# Tuning a helical minibinder against a WXG100 protein

The target was a WXG100 family protein from Lactobacillales, one of a group of small helical proteins exported by type VII secretion. The binding site ran along its helices and the loop between them, a long hydrophobic surface edged with polar and charged side chains.

Target sequence: MSKIEINGSELTSAIETATSMQKAIKDSLSKADKLQAKLKDCKWRGEAKQSFVAYFDLIHQYHQDFEKALNKQKKALKFLDEAIPDFDSLPAPTKVRNL

The starting minibinder, 94 residues long: MISIEEYKERAKKLKKIMKLILFLKSIGNEKEAEKFEKKFIEEASEIFEDIIDFVEELIEKDELTKDDKELIGLFLDMTQDAFEKIGIIIIKNR

In silico complex, binder last:
Amino acid sequence: MSKIEINGSELTSAIETATSMQKAIKDSLSKADKLQAKLKDCKWRGEAKQSFVAYFDLIHQYHQDFEKALNKQKKALKFLDEAIPDFDSLPAPTKVRNL
Amino acid sequence: MISIEEYKERAKKLKKIMKLILFLKSIGNEKEAEKFEKKFIEEASEIFEDIIDFVEELIEKDELTKDDKELIGLFLDMTQDAFEKIGIIIIKNR
């Protein structure tokens, strides 16, 4: 069985990146939710509005799907990251990072 | 308020970033690809928010012109296409 070597700083960077992307998506979703509410109570009427609402709902759904996928990936990365301190603290020499 | 020219320039930038992501993945450089995926999502989300702000402003005007409505549809269609493509790349290739 081959050894698995994991760099803790690279994993931390990946978690930070996923967190940043998730925040950007969540902020967009918050604004989108507010606009959906305004669209129900506005004076805009007609075919162009219906087309906009249909497209907006699709983009909103894609953002929701992205946020869910990012959350799952972030949880998986955090699980692996919590294992790294135990791996690095093994009695094996710190030379693992130099091999 | 975002202009059509400004939107087209930002959309071109997103397409360039997407091509770079695809290239980096094709050569196995997932770490660099991830950095540009983050940049893509942040920029695309900002454009989406700017379109939301534009539409909110137009709703308050009490009446939208036909050109305003067509422009809104164009912005959202281009943003939807970009998000759909990058979402497939991020979800399937992570």

The binder lay against this surface with its second and third helices. All structures were computer models, and the effects on binding were predicted from them rather than measured. Each trial mutated the best design so far, called the parent sequence, and was compared with it.

## Trial 1: K69D

The K69D mutation left predicted affinity about the same. In the parent, Lys69 on the third helix rested against target Ala48. The variant could not be placed reliably on the target, so the effect of the charge reversal on that contact stayed unclear. It was not kept.

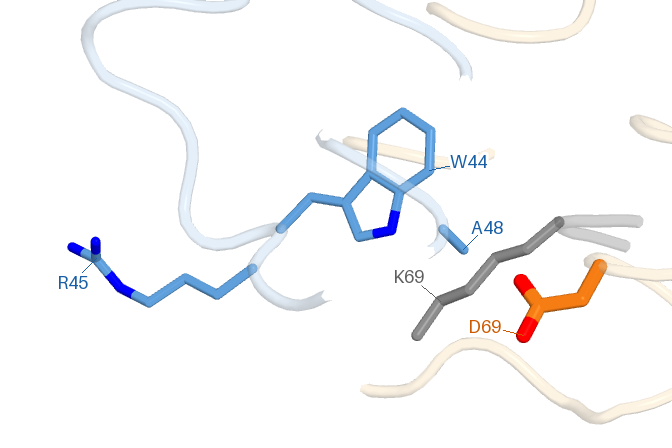
K69D, with the old side chain in gray, the new one in orange, and target Trp44, Arg45 and Ala48 in blue. These views use one predicted model apiece and draw its polar contacts as dashes; the discussion ignores those that don't recur across predictions.

## Trial 2: L14I and F48L

Predicted binding for the L14I and F48L variant was weaker than for the parent. Leu14, on the first helix, had no steady target contact, whereas Phe48, on the second, nestled among target Ser28, Ala32, Phe56, Ile59 and His63. A smaller leucine might have underfilled that pocket, though the variant's pose was uncertain.

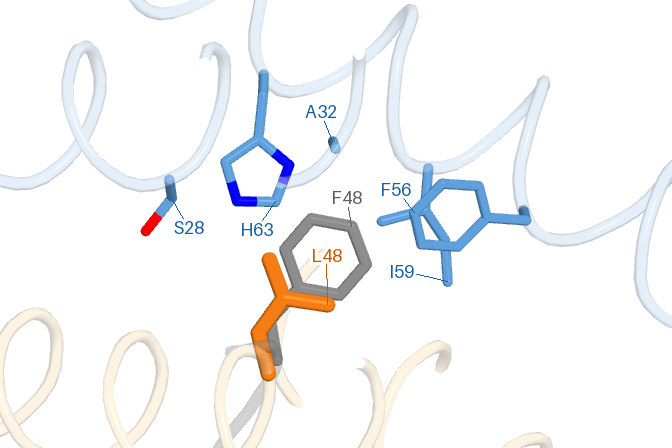
F48L among target Ser28, Ala32, Phe56, Ile59 and His63.

## Trial 3: L76I and F83I

When it came to L76I and F83I, modelled binding stayed about where it was. On the third helix, position 76 kept target Phe52 and traded Ile59 for Tyr55, while position 83 let go of target His63 and Phe66. A new hydrogen bond from binder Glu42 to target Ser20 may have compensated. The parent stood.

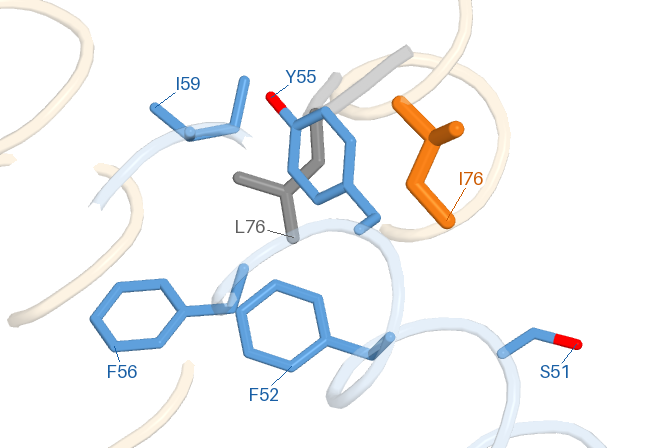
L76I beside target Phe52, Tyr55 and Ile59.

## Trial 4: Q80L

Expected affinity with Q80L was essentially unaltered. Gln80, on the third helix, had leaned on target Ile59. Leucine seemed a reasonable match for that hydrophobic neighbour, but no trustworthy pose showed where it went, and it was not adopted.

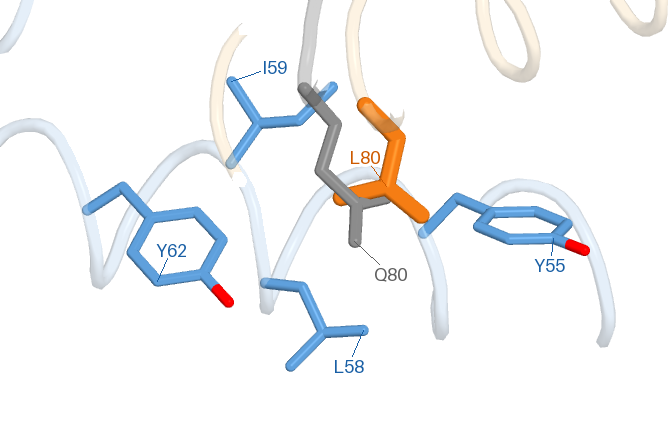
Q80L near target Tyr55, Leu58, Ile59 and Tyr62.

## Trial 5: V55Y and Q80V

The computed verdict on V55Y with Q80V was detrimental. Val55, on the second helix, had fitted against target Leu35 and Phe52, where tyrosine may have been too bulky. Valine at binder position 80 was also a poorer helix former. With the pose unresolved, neither could be singled out.

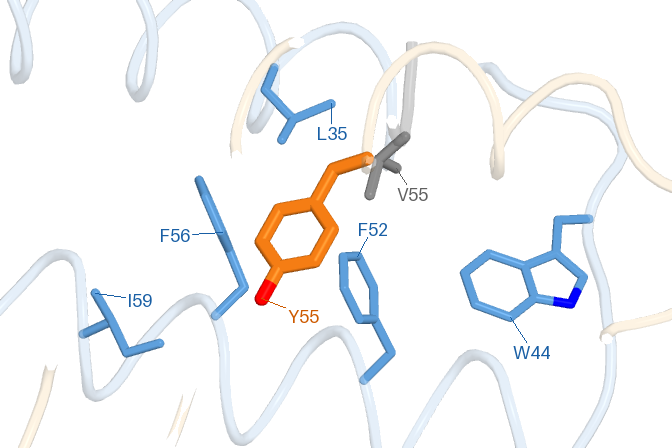
V55Y near target Leu35, Trp44 and Phe52.

## Trial 6: E49L and E56K

With E49L and E56K, the modelled complex seemed more loosely bound. On the second helix, Glu49 had hydrogen-bonded to target Ser28, and Glu56 had formed a salt bridge with target Lys38. No dependable pose emerged, but leucine's side chain cannot hydrogen-bond, and lysine might have repelled Lys38.

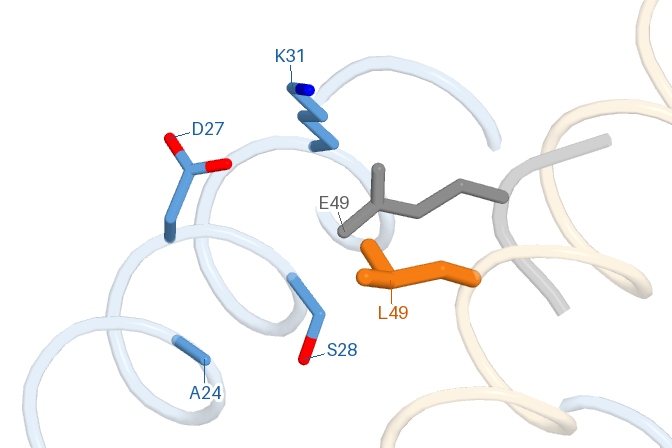
E49L beside target Ser28 and Lys31.

## Trial 7: E49N and E84K

Together, E49N and E84K increased the binder's predicted affinity. Asn49 kept a hydrogen bond to target Ser28 and contact with Lys31, losing the bond to Ser28's backbone. On the third helix, Lys84 lay against target Tyr62 as glutamate had. These contacts did not explain the gain. Both mutations entered the parent sequence.

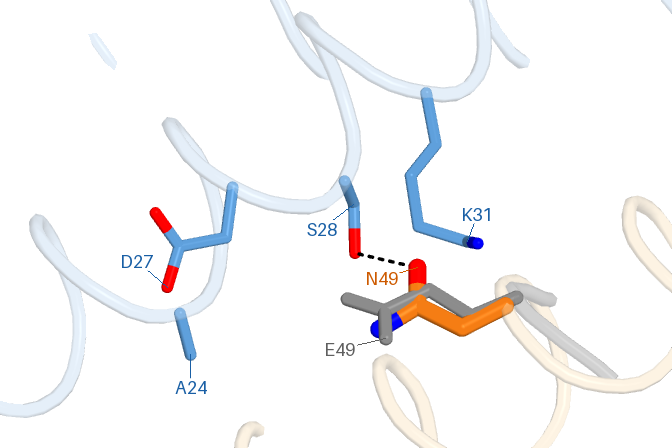
E49N beside target Ser28 and Lys31.

## Trial 8: F83H and K84V

Computed binding strength for F83H with K84V fell below the parent's. Binder Phe83 had touched target Ile25 and His63, and Lys84 had touched target Tyr62. The variant's placement was unreliable; polar histidine may have suited this patch poorly, or valine may have strained the helix.

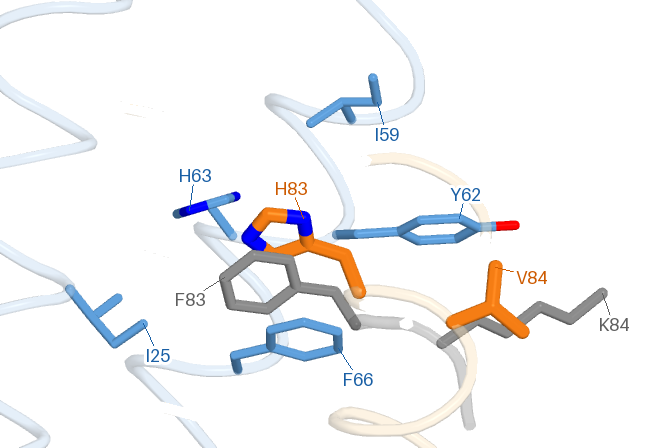
F83H and K84V near target Ile25, Tyr62, His63 and Phe66.

## Trial 9: E37Q and Q80Y

As for E37Q and Q80Y, predicted binding got better. Position 37, on the second helix, only grazed target Met21 before and after. Binder Tyr80 kept target Ile59, while both it and Lys84 lost their packing against target Tyr62. The ring may have covered Ile59 better, but neither mutation was tested alone. Both were carried forward.

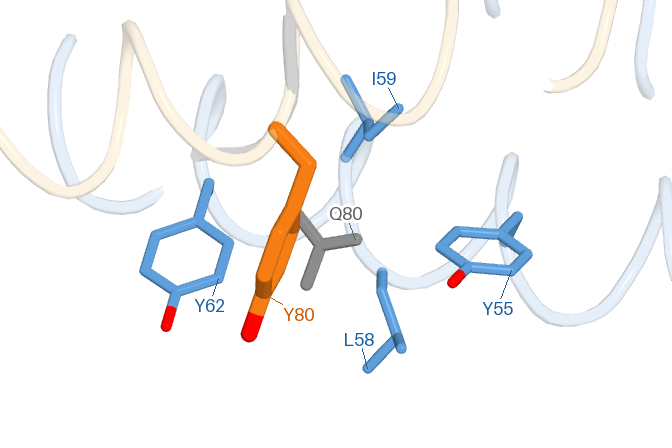
Q80Y near target Tyr55, Leu58, Ile59 and Tyr62.

## Trial 10: I41F and N49D

Expected affinity with I41F and N49D was severely compromised. Ile41, on the second helix, had sat among target Met21, Ile25 and Phe66, perhaps too snugly for phenylalanine. Aspartate also removed the hydrogen-bond donor from a side chain facing target Ser28. Without a reliable pose, both explanations remained tentative.

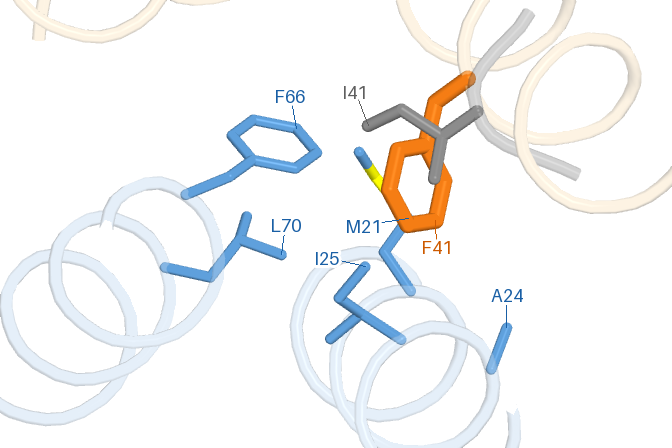
I41F among target Met21, Ile25 and Phe66.

## Trial 11: L58I

The L58I mutation was predicted to be strongly beneficial. Neither side chain at this second-helix position made steady target contact, but binder Tyr80 gained a contact with the target's own Leu58. Moving the side chain's branch point may have adjusted how the binder's helices packed, although the contacts hardly explained so large a gain. This became the parent sequence.

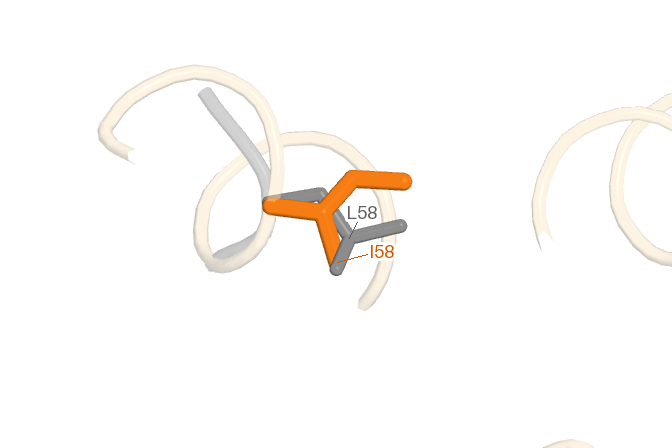
L58I, with no target residue near enough to draw.

## Trial 12: L76M

With L76M, the complex was predicted to be more loosely bound. Binder Met76 kept target Phe52 and Tyr55 but exchanged hydrophobic Ile59 for polar Ser51, probably a poorer partner. Farther away, binder Ile90 lost its contact with target Met21 and its backbone hydrogen bond to Gln73.

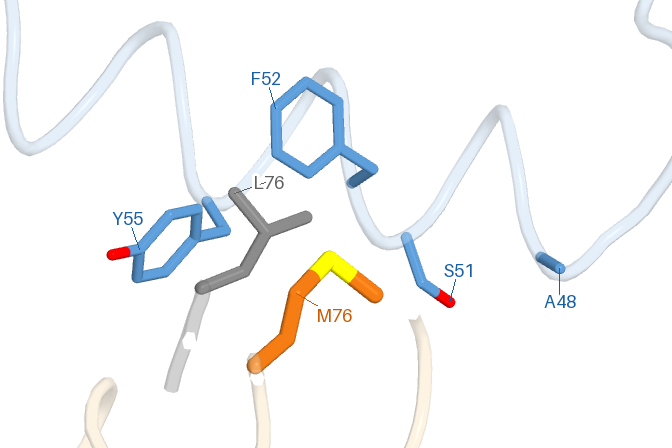
L76M near target Ser51, Phe52 and Tyr55, with the old binder laid onto the new pose.

## Trial 13: I90F and R94N

The I90F and R94N mutations sharply decreased predicted affinity. Near the third helix's end, Phe90 kept target Phe66 and reached Leu70, but lost Met21 and the backbone bond to Gln73. Terminal Asn94 hydrogen-bonded to Gln73, which arginine had only brushed. Binder Phe83 and Ile91 both lost target Phe66, suggesting a disrupted hydrophobic cluster.

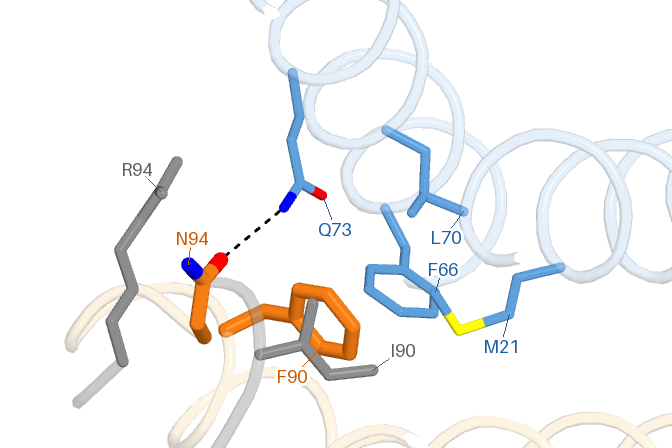
I90F and R94N near target Met21, Phe66, Leu70 and Gln73.

## Trial 14: S45Y

Modelled binding for S45Y was far weaker than for the parent. Ser45, on the second helix, had only skimmed the target. Tyrosine pressed against target Ile25, Ser28, His63 and Phe66 and hydrogen-bonded to His63. However, binder Lys38 lost target Ser20 and Met21, and binder Ile41 lost Ile25, as though the ring had wedged the helices apart.

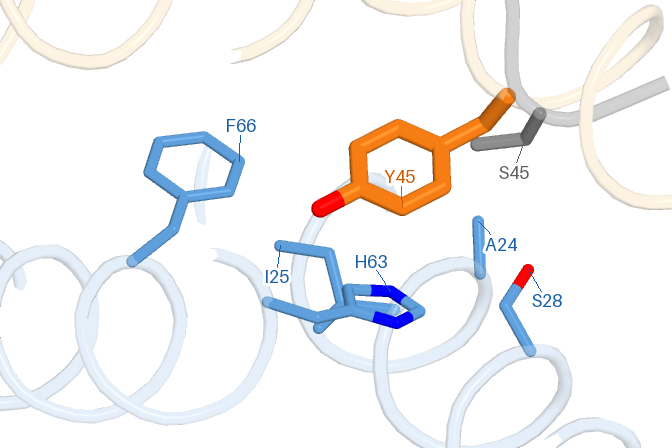
S45Y among target Ile25, Ser28, His63 and Phe66.

## Trial 15: K69V and D77A

When it came to K69V and D77A, computed binding got much worse. Binder Val69 kept target Ala48 and added Trp44. Along the same helix, Ala77 still touched target Tyr55 but could not replace aspartate's hydrogen bond to it. That loss was a plausible cause, though it was not isolated.

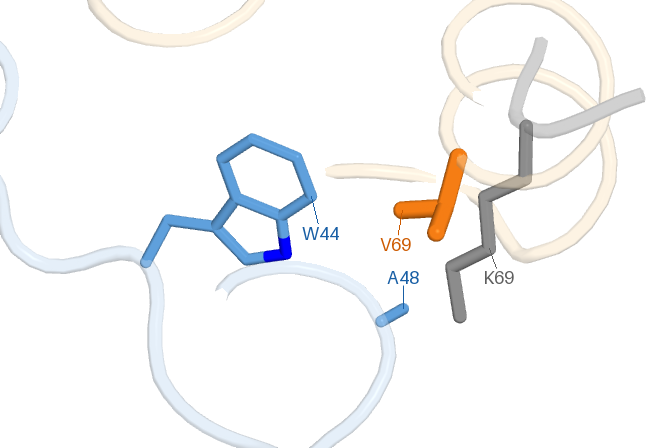
K69V beside target Trp44 and Ala48.

## Trial 16: F48L

Predicted affinity with F48L alone was badly compromised. The binder's phenylalanine had spanned target Ser28, Ala32, Phe56, Ile59 and His63, whereas leucine reached only His63. Bridging the target's helices apparently took the broad ring, and new contacts elsewhere with target Trp44 and Lys38 did not make up for it.

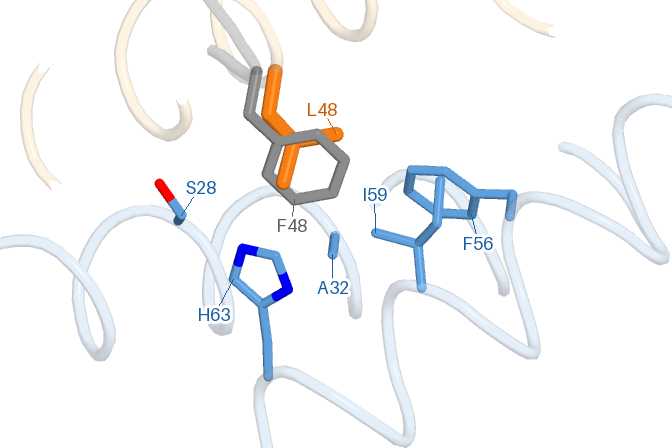
F48L among target Ser28, Ala32, Phe56, Ile59 and His63.

## Trial 17: F83T

The computed effect of F83T was inconsequential. Binder Thr83 still met target Tyr62, His63 and Phe66, although it lost Ile25 and a backbone hydrogen bond to Tyr62. Gains elsewhere, including binder Thr79 against target Ile59, may have offset the losses. The parent kept phenylalanine.

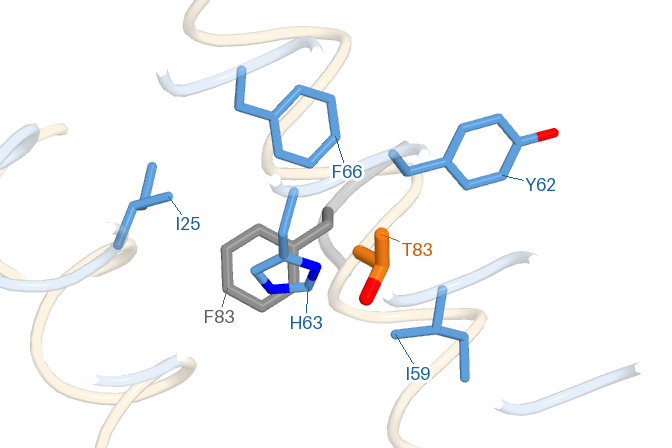
F83T near target Ile25, Tyr62, His63 and Phe66.

## Trial 18: K84E and I91K

With K84E and I91K, the modelled complex seemed far more loosely bound. Binder position 84 stayed at the interface's fringe. Ile91, on the third helix, had covered target Phe66 and Ala69, while lysine found no steady partner. A charged group probably suited that patch poorly, though the reversal at 84 may have contributed.

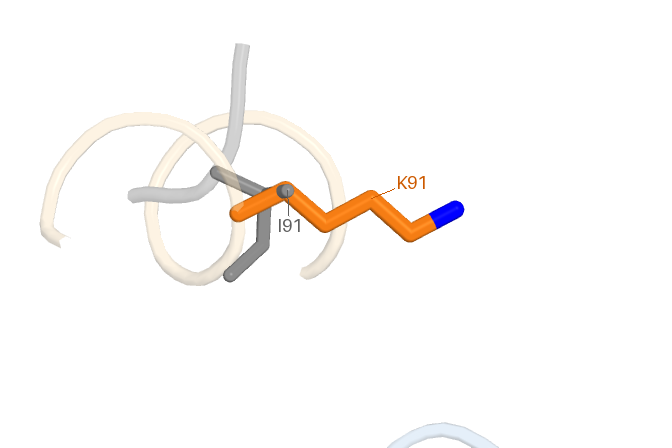
I91K, with the old binder laid onto the new pose and no target residue near enough to draw.

## Trial 19: V55A and L76M

Combining V55A and L76M decreased predicted affinity. Binder Ala55 still touched target Leu35 and Phe52, but Met76 left target Phe52 and Ile59, keeping Tyr55 and adding Ser51. The whole pose shifted. Methionine had already been unfavorable alone, so alanine's share was unclear.

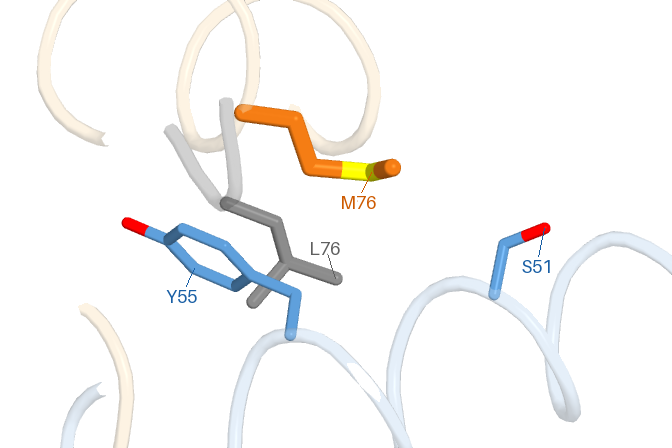
L76M near target Ser51 and Tyr55, with the old binder laid onto the new pose.

## The best design

The design from trial 11 finished best. It carried E37Q, E49N, L58I, Q80Y and E84K, and was predicted to bind far better than the start, with a confidently modelled interface.

Final sequence: MISIEEYKERAKKLKKIMKLILFLKSIGNEKEAEKFQKKFIEEASEIFNDIIDFVEEIIEKDELTKDDKELIGLFLDMTYDAFKKIGIIIIKNR

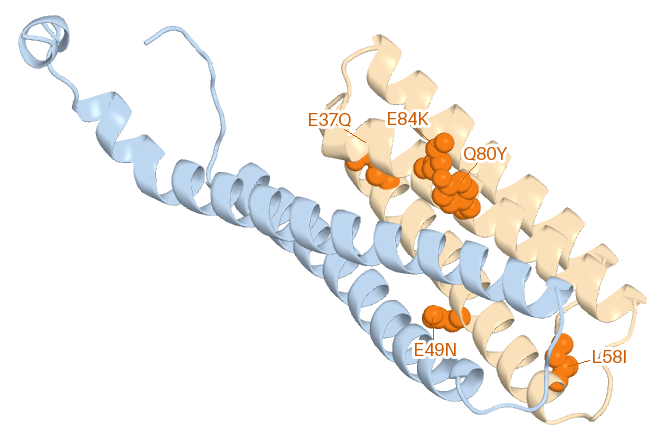
The final complex, with the target in pale blue, the binder in pale orange and the mutated side chains as orange spheres.

## What this target wants from a binder

The predictions favored a long, closely fitted hydrophobic face. At its centre, the binder's aromatic Phe48 bridged the target's helices. Isoleucines at binder positions 41, 90 and 91 surrounded target Phe66, while binder Ile52, Val55, Ile72 and Leu76 covered the region around target Leu35 and Phe52. Isoleucine was preferred to leucine at binder position 58, despite making no steady target contact.

At the edges, the favored design paired binder Asn49 with target Ser28 and binder Asp77 with target Tyr55 through hydrogen bonds, and binder Asp53 with target Lys31 through a salt bridge. Binder Tyr80 spread its ring over target Tyr55, Leu58 and Ile59, while position 83 tolerated the smaller threonine.

The clearest things to avoid in the binder were leucine at 48, a bulky tyrosine at 45 and methionine at 76. Paired mutations also argued, less directly, against aromatic rings at 41, 55 and 90, lysine at 91, and removing the hydrogen-bonding groups at 49 and 77. Overall, the models favored side chains sized to preserve their neighbours' packing.